# Designing a minibinder against a Bet v I/major latex protein domain

This site poses a problem of mixed chemistry: phenylalanines, leucine and methionine offer nonpolar surface, while the loops beside them are rich in acidic side chains and exposed backbone. A binder has to cover the first without stranding the polar groups of the second. The target is a Bet v I/Major latex protein domain-containing protein from Pentapetalae, and the binder is a helical, 93-residue miniprotein. Every structure and binding verdict here comes from computation, not experiment.

Target sequence: MPEQMEVDVEVKTSPEKLWDTLTNSVTVFPTAFPELYKTIEVLEGDGKSPGSVRLLTFTDGNPFAVSKEKIEAVDDEKRTVTYSVIDGDLMKFYKTYKCHIYVEPKGEGSLVKWTCDYEKVVDDPNEPVMIKDFAVKTFKDIEEYHLKA

Starting binder: MKKILYEFKKGNLSNIIKADGNRYFIKLGKHEVEVKLSEKTVELIIMVLSRRVKYLSKRKSDEELDEYFSKLIKMLKNGGFLDFLFFLMIDLR

Predicted structure:
């Protein structure tokens, strides 16, 4: 049974800076967050356009070792991206996992809407709430990265 | 009768995941919970937990580990497996 998680995150980062970071995540994330990412490799395409496939290799403390993501759709004008996780350790827990990120202006900063559509393969009867905290931490970490720059 | 599926020791801390028939028990230090999960899901818990515990055991004191283990067991009691997983991803350092 497909399920959906949705969370909104407000950050002080402008929509332009945030979108630039997200679209250039292959090069930015391993440098900005070396405690999380060992490498991000482009397996197919340019790493940011639809059809691109990226292989994320995580650091040793991570419950996952690798993840393979495919960019499904990008709209630079609306600042939206859709991607799916197609292989790797997350897919041991999920049959399908597809996410959508929308970045809109809010004051001088941004409101980020992150949704994930997924189908579980594990028998967890509870709706996970920590996935929302993970999303919040992700975008707050990006905000912090930009404040230090 | 009881089968040990996973065991890890550091000093006086002992982490054990065991099966007793179709019942599964997760003990992290002095904290324990019975989980109502399939064998396959318990195997996945062992996979993610063993990597995380091994990493932390080299970096944290026994007191810090005990506090961390208490939180993990509470999550397994209350929130289920997926909350446990995402907590591990949030708390990477």
């Amino acid at each position: 049974m497909p399920e959906q998680m949705e969370v909104d995150v407000e950050v002080k980062t402008s929509p332009e800076k945030l979108w630039d970071t997200l679209t250039n995540s292959v090069t930015v994330f391993p440098t900005a967050f070396p405690e999380l990412y060992k490498t991000i490799e482009v397996l197919e395409g340019d790493g940011k356009s639809p059809g691109s496939v990226r292989l994320l290799t995580f650091t040793d403390g991570n419950p996952f070792a690798v993840s393979k993501e495919k960019i499904e759709a990008v709209d630079d004008e609306k600042r939206t991206v859709t991607y799916s996780v197609i292989d790797g350790d997350l897919m041991k827990f999920y049959k399908t996992y597809k996410c959508h990120i929308y970045v809109e202006p809010k004051g001088e900063g941004s409101l980020v809407k992150w949704t994930c559509d997924y189908e579980k393969v594990v028998d967890d009867p509870n709706e996970p709430v920590m996935i929302k905290d993970f999303a919040v931490k992700t975008f707050k970490d990006i905000e912090e990265y930009h404040l230090k720059a | 009768m009881k089968k040990i599926l996973y065991e890890f020791k550091k000093g006086n801390l002992s982490n054990i995941i065991k099966a007793d028939g179709n019942r599964y028990f997760i003990k992290l230090g002095k904290h324990e919970v019975e989980v109502k999960l399939s064998e396959k899901t318990v195997e996945l818990i062992i996979m993610v937990l063993s990597r995380r515990v091994k990493y932390l055991s080299k970096r944290k004191s026994d007191e810090e580990l005990d506090e961390y283990f208490s939180k993990l067991i509470k999550m397994l009691k209350n929130g289920g497996f997926l909350d446990f997983l995402f907590f591990l991803m949030i708390d990477l350092r």

Each step substitutes binder residues in the template, meaning the best design so far.

## Step 1: N78T+L85N+M89V

Variant N78T+L85N+M89V is predicted to be a severely compromised binder, with no reliable docked structure. In the template, helix 3 residues Leu85 and Met89 share the target's Pro63 and Phe64, while Asn78 in helix 2 only grazes target Asn126. A polar amide and a shorter valine may cover that nonpolar patch poorly, though no substitution is isolated.

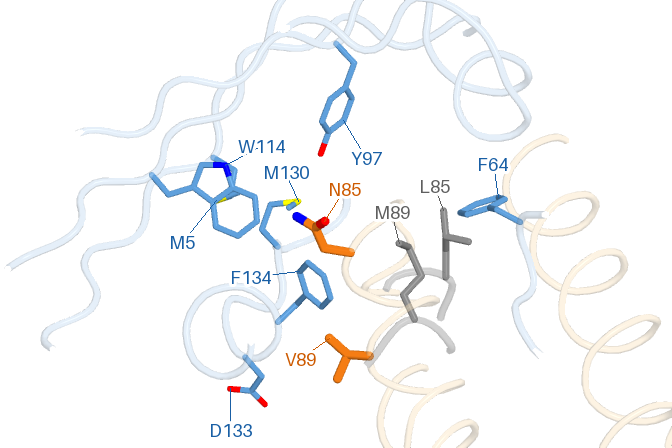
M89V and L85N near target Phe64, Met130 and Phe134, with old side chains gray, new ones orange and target residues blue. Dashes in these pictures mark polar contacts in a single prediction; some don't hold up in repeat predictions, and the text doesn't count them.

## Step 2: R52T+F81L

The prediction classes R52T+F81L as strongly affinity-reducing, and no binding mode emerges clearly. The template's Arg52, in helix 1, hydrogen-bonds to the backbone of target Gly61, and Phe81, in helix 3, lies against target Phe93 and Val122. Both side chains shrink, but these contacts alone do not explain the collapse.

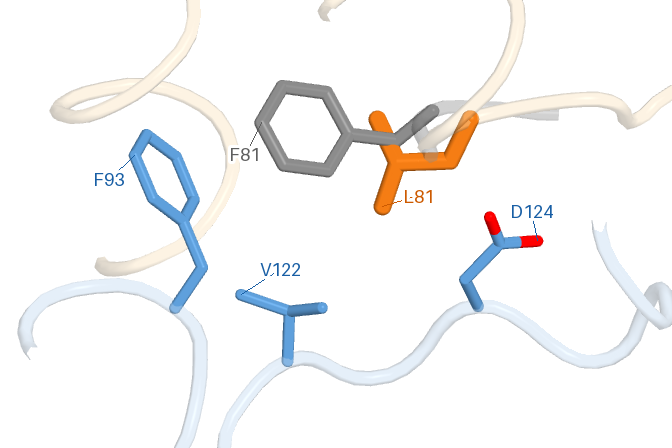
F81L with target Phe93, Val122 and Asp124, the variant overlaid on the earlier pose.

## Step 3: Y55N+F86M

With Y55N+F86M, predicted binding drops sharply, and the binder's placement becomes uncertain. Tyr55 in helix 1 normally covers target Asp60 and Gly61, while Phe86 in helix 3 meets target Met130, Ile131 and Phe134. Losing either ring could be responsible.

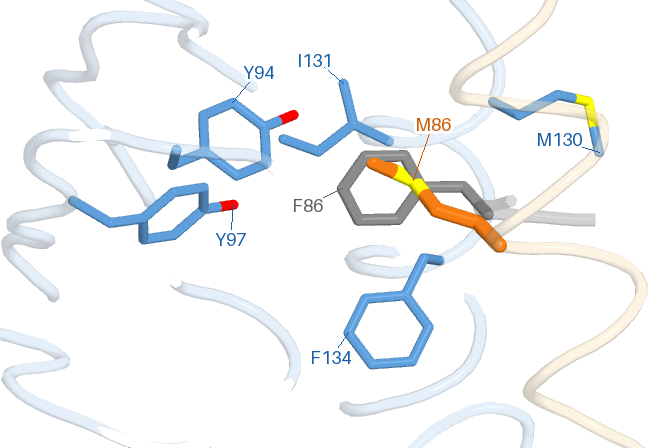
F86M with target Met130, Ile131 and Phe134, the variant overlaid on the earlier pose.

## Step 4: R52H

If tested, R52H is expected to come out level with the template. Histidine preserves the hydrogen bond to target Gly61, so arginine's length and charge seem unnecessary. The binder's Arg51 trades a bond to the target's Asn62 backbone for a salt bridge with target Asp89. The starting design remains the template.

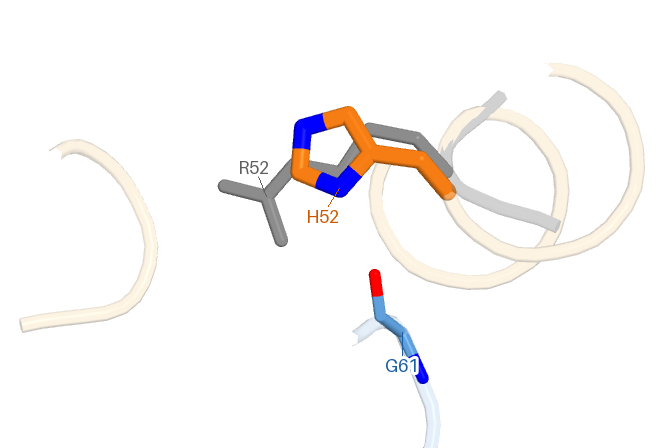
R52H beside target Gly61.

## Step 5: G79Q

The G79Q variant appears, in the model, to bind more strongly than the template, and replaces it. In the loop before helix 3, glycine skims target Asp124 and Asn126, whereas glutamine just brushes target Met130. Binder Thr41 also leaves target Val122. These contacts do not explain the gain; a less flexible loop is one possibility.

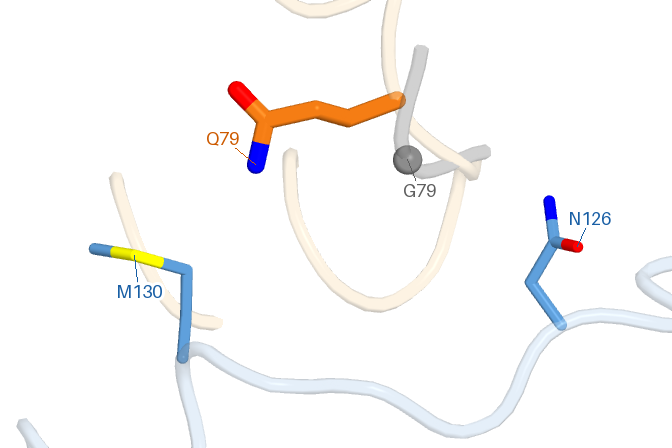
G79Q with target Asn126 and Met130.

## Step 6: R52T+G80D+F87Y

Variant R52T+G80D+F87Y is modelled as an improved binder and becomes the template. Where glycine made only glancing contact, Asp80 hydrogen-bonds to target Asn126, despite sitting near the like-charged target Asp124. Binder Asn78 also gains a backbone hydrogen bond with Asn126. Tyr87 in helix 3 stays on target Met130, Thr52 gives up the Gly61 bond, and binder Phe81 shifts from target Phe93 and Val122 to Asp123. A better grip on the target loop may outweigh the losses, but credit cannot be divided.

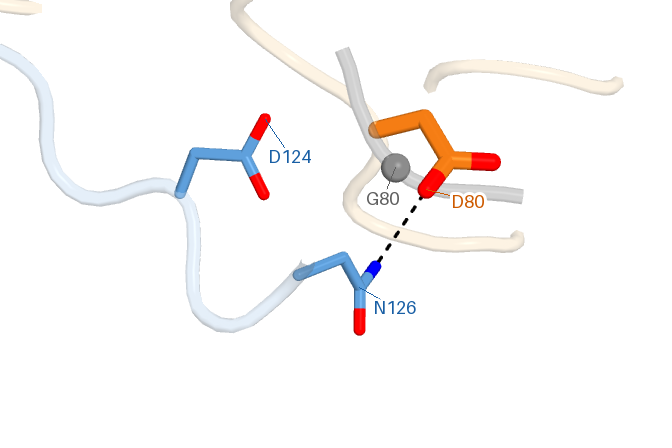
G80D with target Asp124 and Asn126.

## Step 7: L44F+L82M+F86L

L44F+L82M+F86L falls in the strongly affinity-reducing class by prediction, lacking a trustworthy complex. The template's Leu44 (helix 1), Leu82 and Phe86 (helix 3) all touch target Phe93, and Leu82 also nestles against target Tyr94, Lys120 and Val122. The replacements are all hydrophobic, which suggests that shape matters somewhere in this cluster.

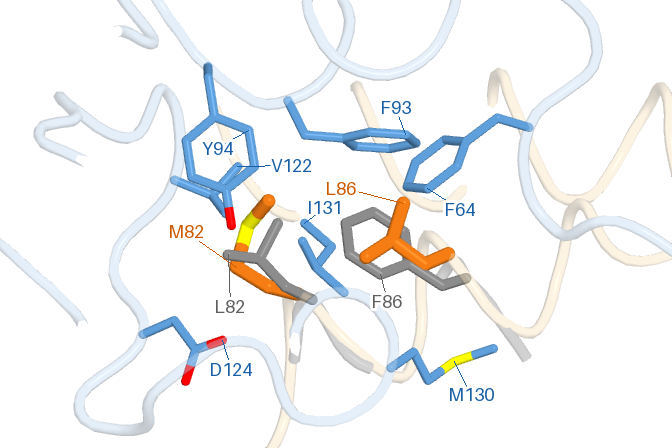
L82M and F86L with target Phe64, Phe93, Tyr94 and Met130.

## Step 8: D80H+F81R+L82K

Computed binding falls steeply with D80H+F81R+L82K, and the model cannot settle on an arrangement. The template's Asp80 bonds to target Asn126, and Phe81 and Leu82 hydrogen-bond through their backbones to target Asp124. Basic residues might seem to suit this acidic loop, but lysine would bring charge into leucine's largely nonpolar seat. That is one possible cause among the three substitutions.

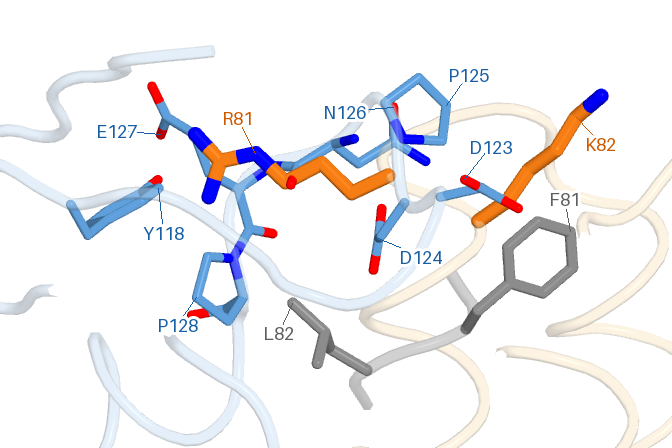
L82K and F81R with the target loop from Asp123 to Pro128, the variant overlaid on the earlier pose.

## Step 9: F86Y

F86Y should, by prediction, finish far behind the template, with no dependable docking. The binder's Phe86 sits among target Pro63, Phe64, Phe93, Met130 and Ile131. Tyrosine adds only a hydroxyl, so this nonpolar hollow probably lacks room or a partner for it. The methionine and leucine variants in steps 3 and 7 also fit a preference for phenylalanine, though they carry other substitutions.

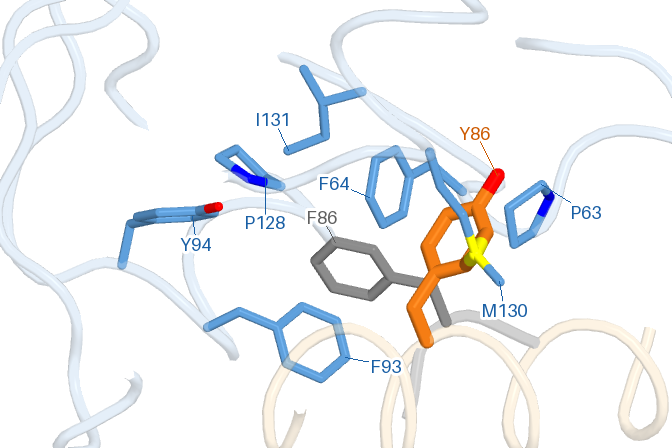
F86Y among target Pro63, Phe64, Phe93, Met130 and Ile131.

## Step 10: D83N+F86Y

The model suggests that D83N+F86Y binds far less strongly than the template, again without a credible complex. Asp83 in helix 3 normally hydrogen-bonds to the backbone of target Val129 and Met130. F86Y alone suffices for such a loss, so this step shows only that asparagine does not rescue it.

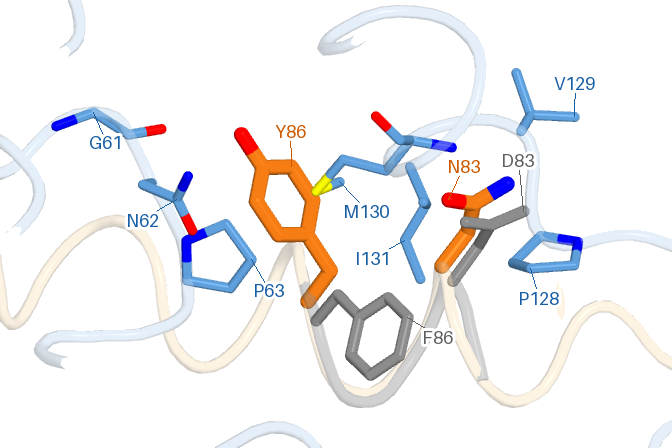
F86Y and D83N with target Pro63, Val129, Met130 and Ile131, the variant overlaid on the earlier pose.

## Step 11: F81L+L85A

Variant F81L+L85A behaves computationally as an improved binder and is carried forward. Leu81 keeps the backbone bond to target Asp124 and rests on target Val122 instead of Asp123. Ala85 touches target Phe64 as well as Phe93, which leucine already reached, and binder Phe86 gains target Leu90. Smaller side chains may let helix 3 seat better. The template now holds both R52T and F81L, the pair that fails in step 2, so their effect evidently depends on the surrounding residues.

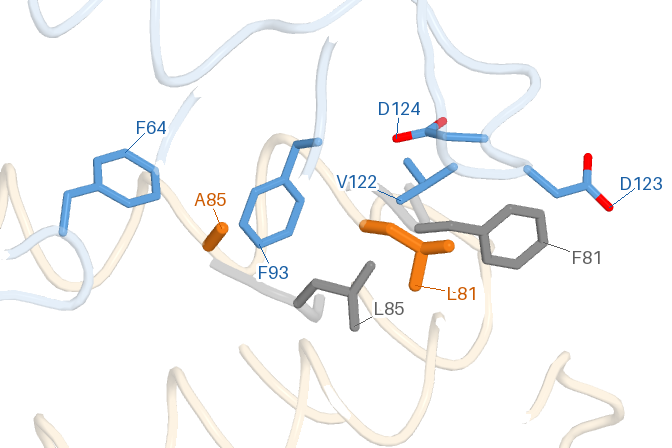
F81L and L85A with target Phe64, Phe93, Val122 and Asp124.

## Step 12: Y55K

The computed classification for Y55K is affinity-reducing. Tyrosine lies against target Asp60 and Gly61, whereas lysine finds no lasting contact, despite its opposite charge to that aspartate. Binder Thr52 also loses target Asn62. A broad ring seems to suit this loop better than a flexible cation, consistent with the asparagine variant in step 3.

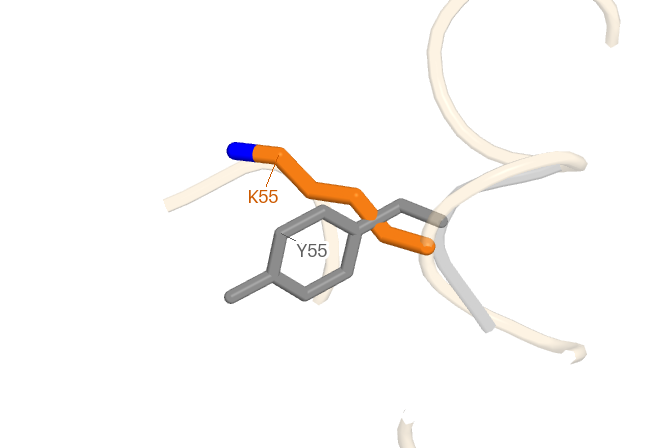
Y55K, with the old binder overlaid on the new pose.

## Step 13: D83N

Predicted binding stays put with D83N, and the template keeps aspartate. Asparagine retains the hydrogen bonds to the backbone of target Val129 and Met130 and adds one to Glu127, while binder Asp80 loses its bond to target Asn126. Hydrogen bonding apparently matters more than charge at position 83.

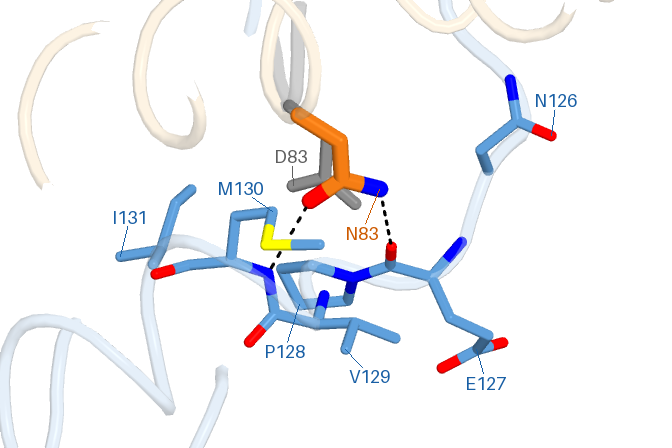
D83N with target Glu127, Val129 and Met130.

## Step 14: N78G

If tested, N78G is expected to trail the template. Glycine keeps the backbone hydrogen bond to target Asn126, so local contacts do not explain the decline, although binder Thr52 slips off target Asn62. Glycine may loosen the end of helix 2.

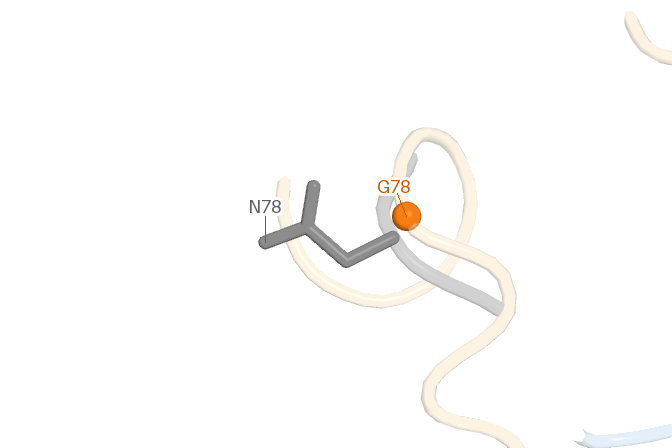
N78G in binder helix 2.

## Step 15: T41L

It seems from the model that T41L binds far less strongly than the template. Thr41 in helix 1 has no persistent target contact, while leucine reaches target Val122. Elsewhere, binder Asp80 loses its packing against target Asn126 and binder Thr52 leaves target Asn62. The added bulk may shift the binder, at a cost the new contact does not repay.

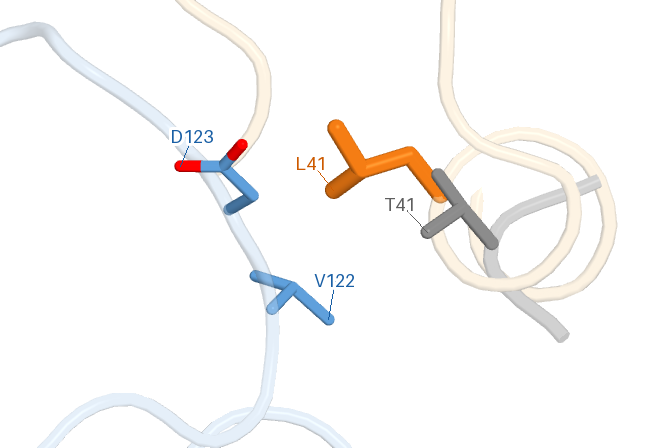
T41L with target Val122 and Asp123.

## The resulting design

The best design is the step 11 template, carrying R52T+G79Q+G80D+F81L+L85A+F87Y. It is predicted to bind far better than the starting design, through a confidently modelled interface.

Final binder: MKKILYEFKKGNLSNIIKADGNRYFIKLGKHEVEVKLSEKTVELIIMVLSRTVKYLSKRKSDEELDEYFSKLIKMLKNQDLLDFAFYLMIDLR

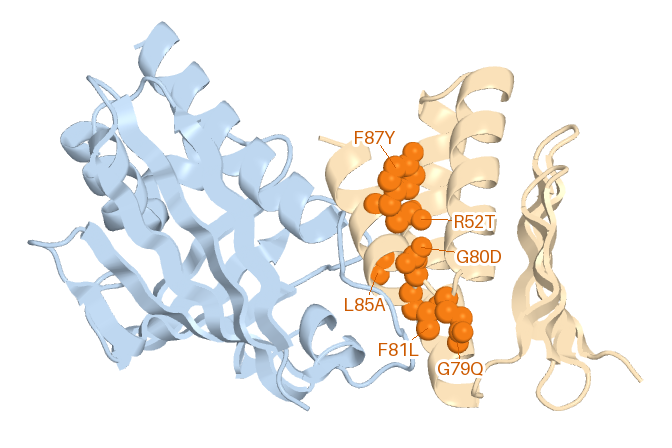
The final complex, with the target pale blue, the binder pale orange and side chains that differ from the start as orange spheres.

## What this target wants

The predictions favor a closely fitted nonpolar face on binder helix 3: phenylalanine at 86 against target Phe64, Met130 and Ile131, and leucine at 82 against target Phe93 and Tyr94. Leu81 and Ala85 work as a pair, and Met89 covers target Pro63 and Phe64. Of these, only position 86 is tested alone.

Around that face, they favor hydrogen bonds to the target's Asp124–Met130 stretch, from the binder backbone at 78, 81 and 82 and from aspartate or asparagine at 83. Glutamine is preferred to glycine at 79, and aspartate is accepted at 80. On helix 1, tyrosine at 55 suits target Asp60 and Gly61, while 52 is more permissive.

The predictions disfavor tyrosine at 86, leucine at 41, glycine at 78, and the basic side chains tried at 55 and, together, at 80–82. Fit appears to count for more here than matching the target's negative charge.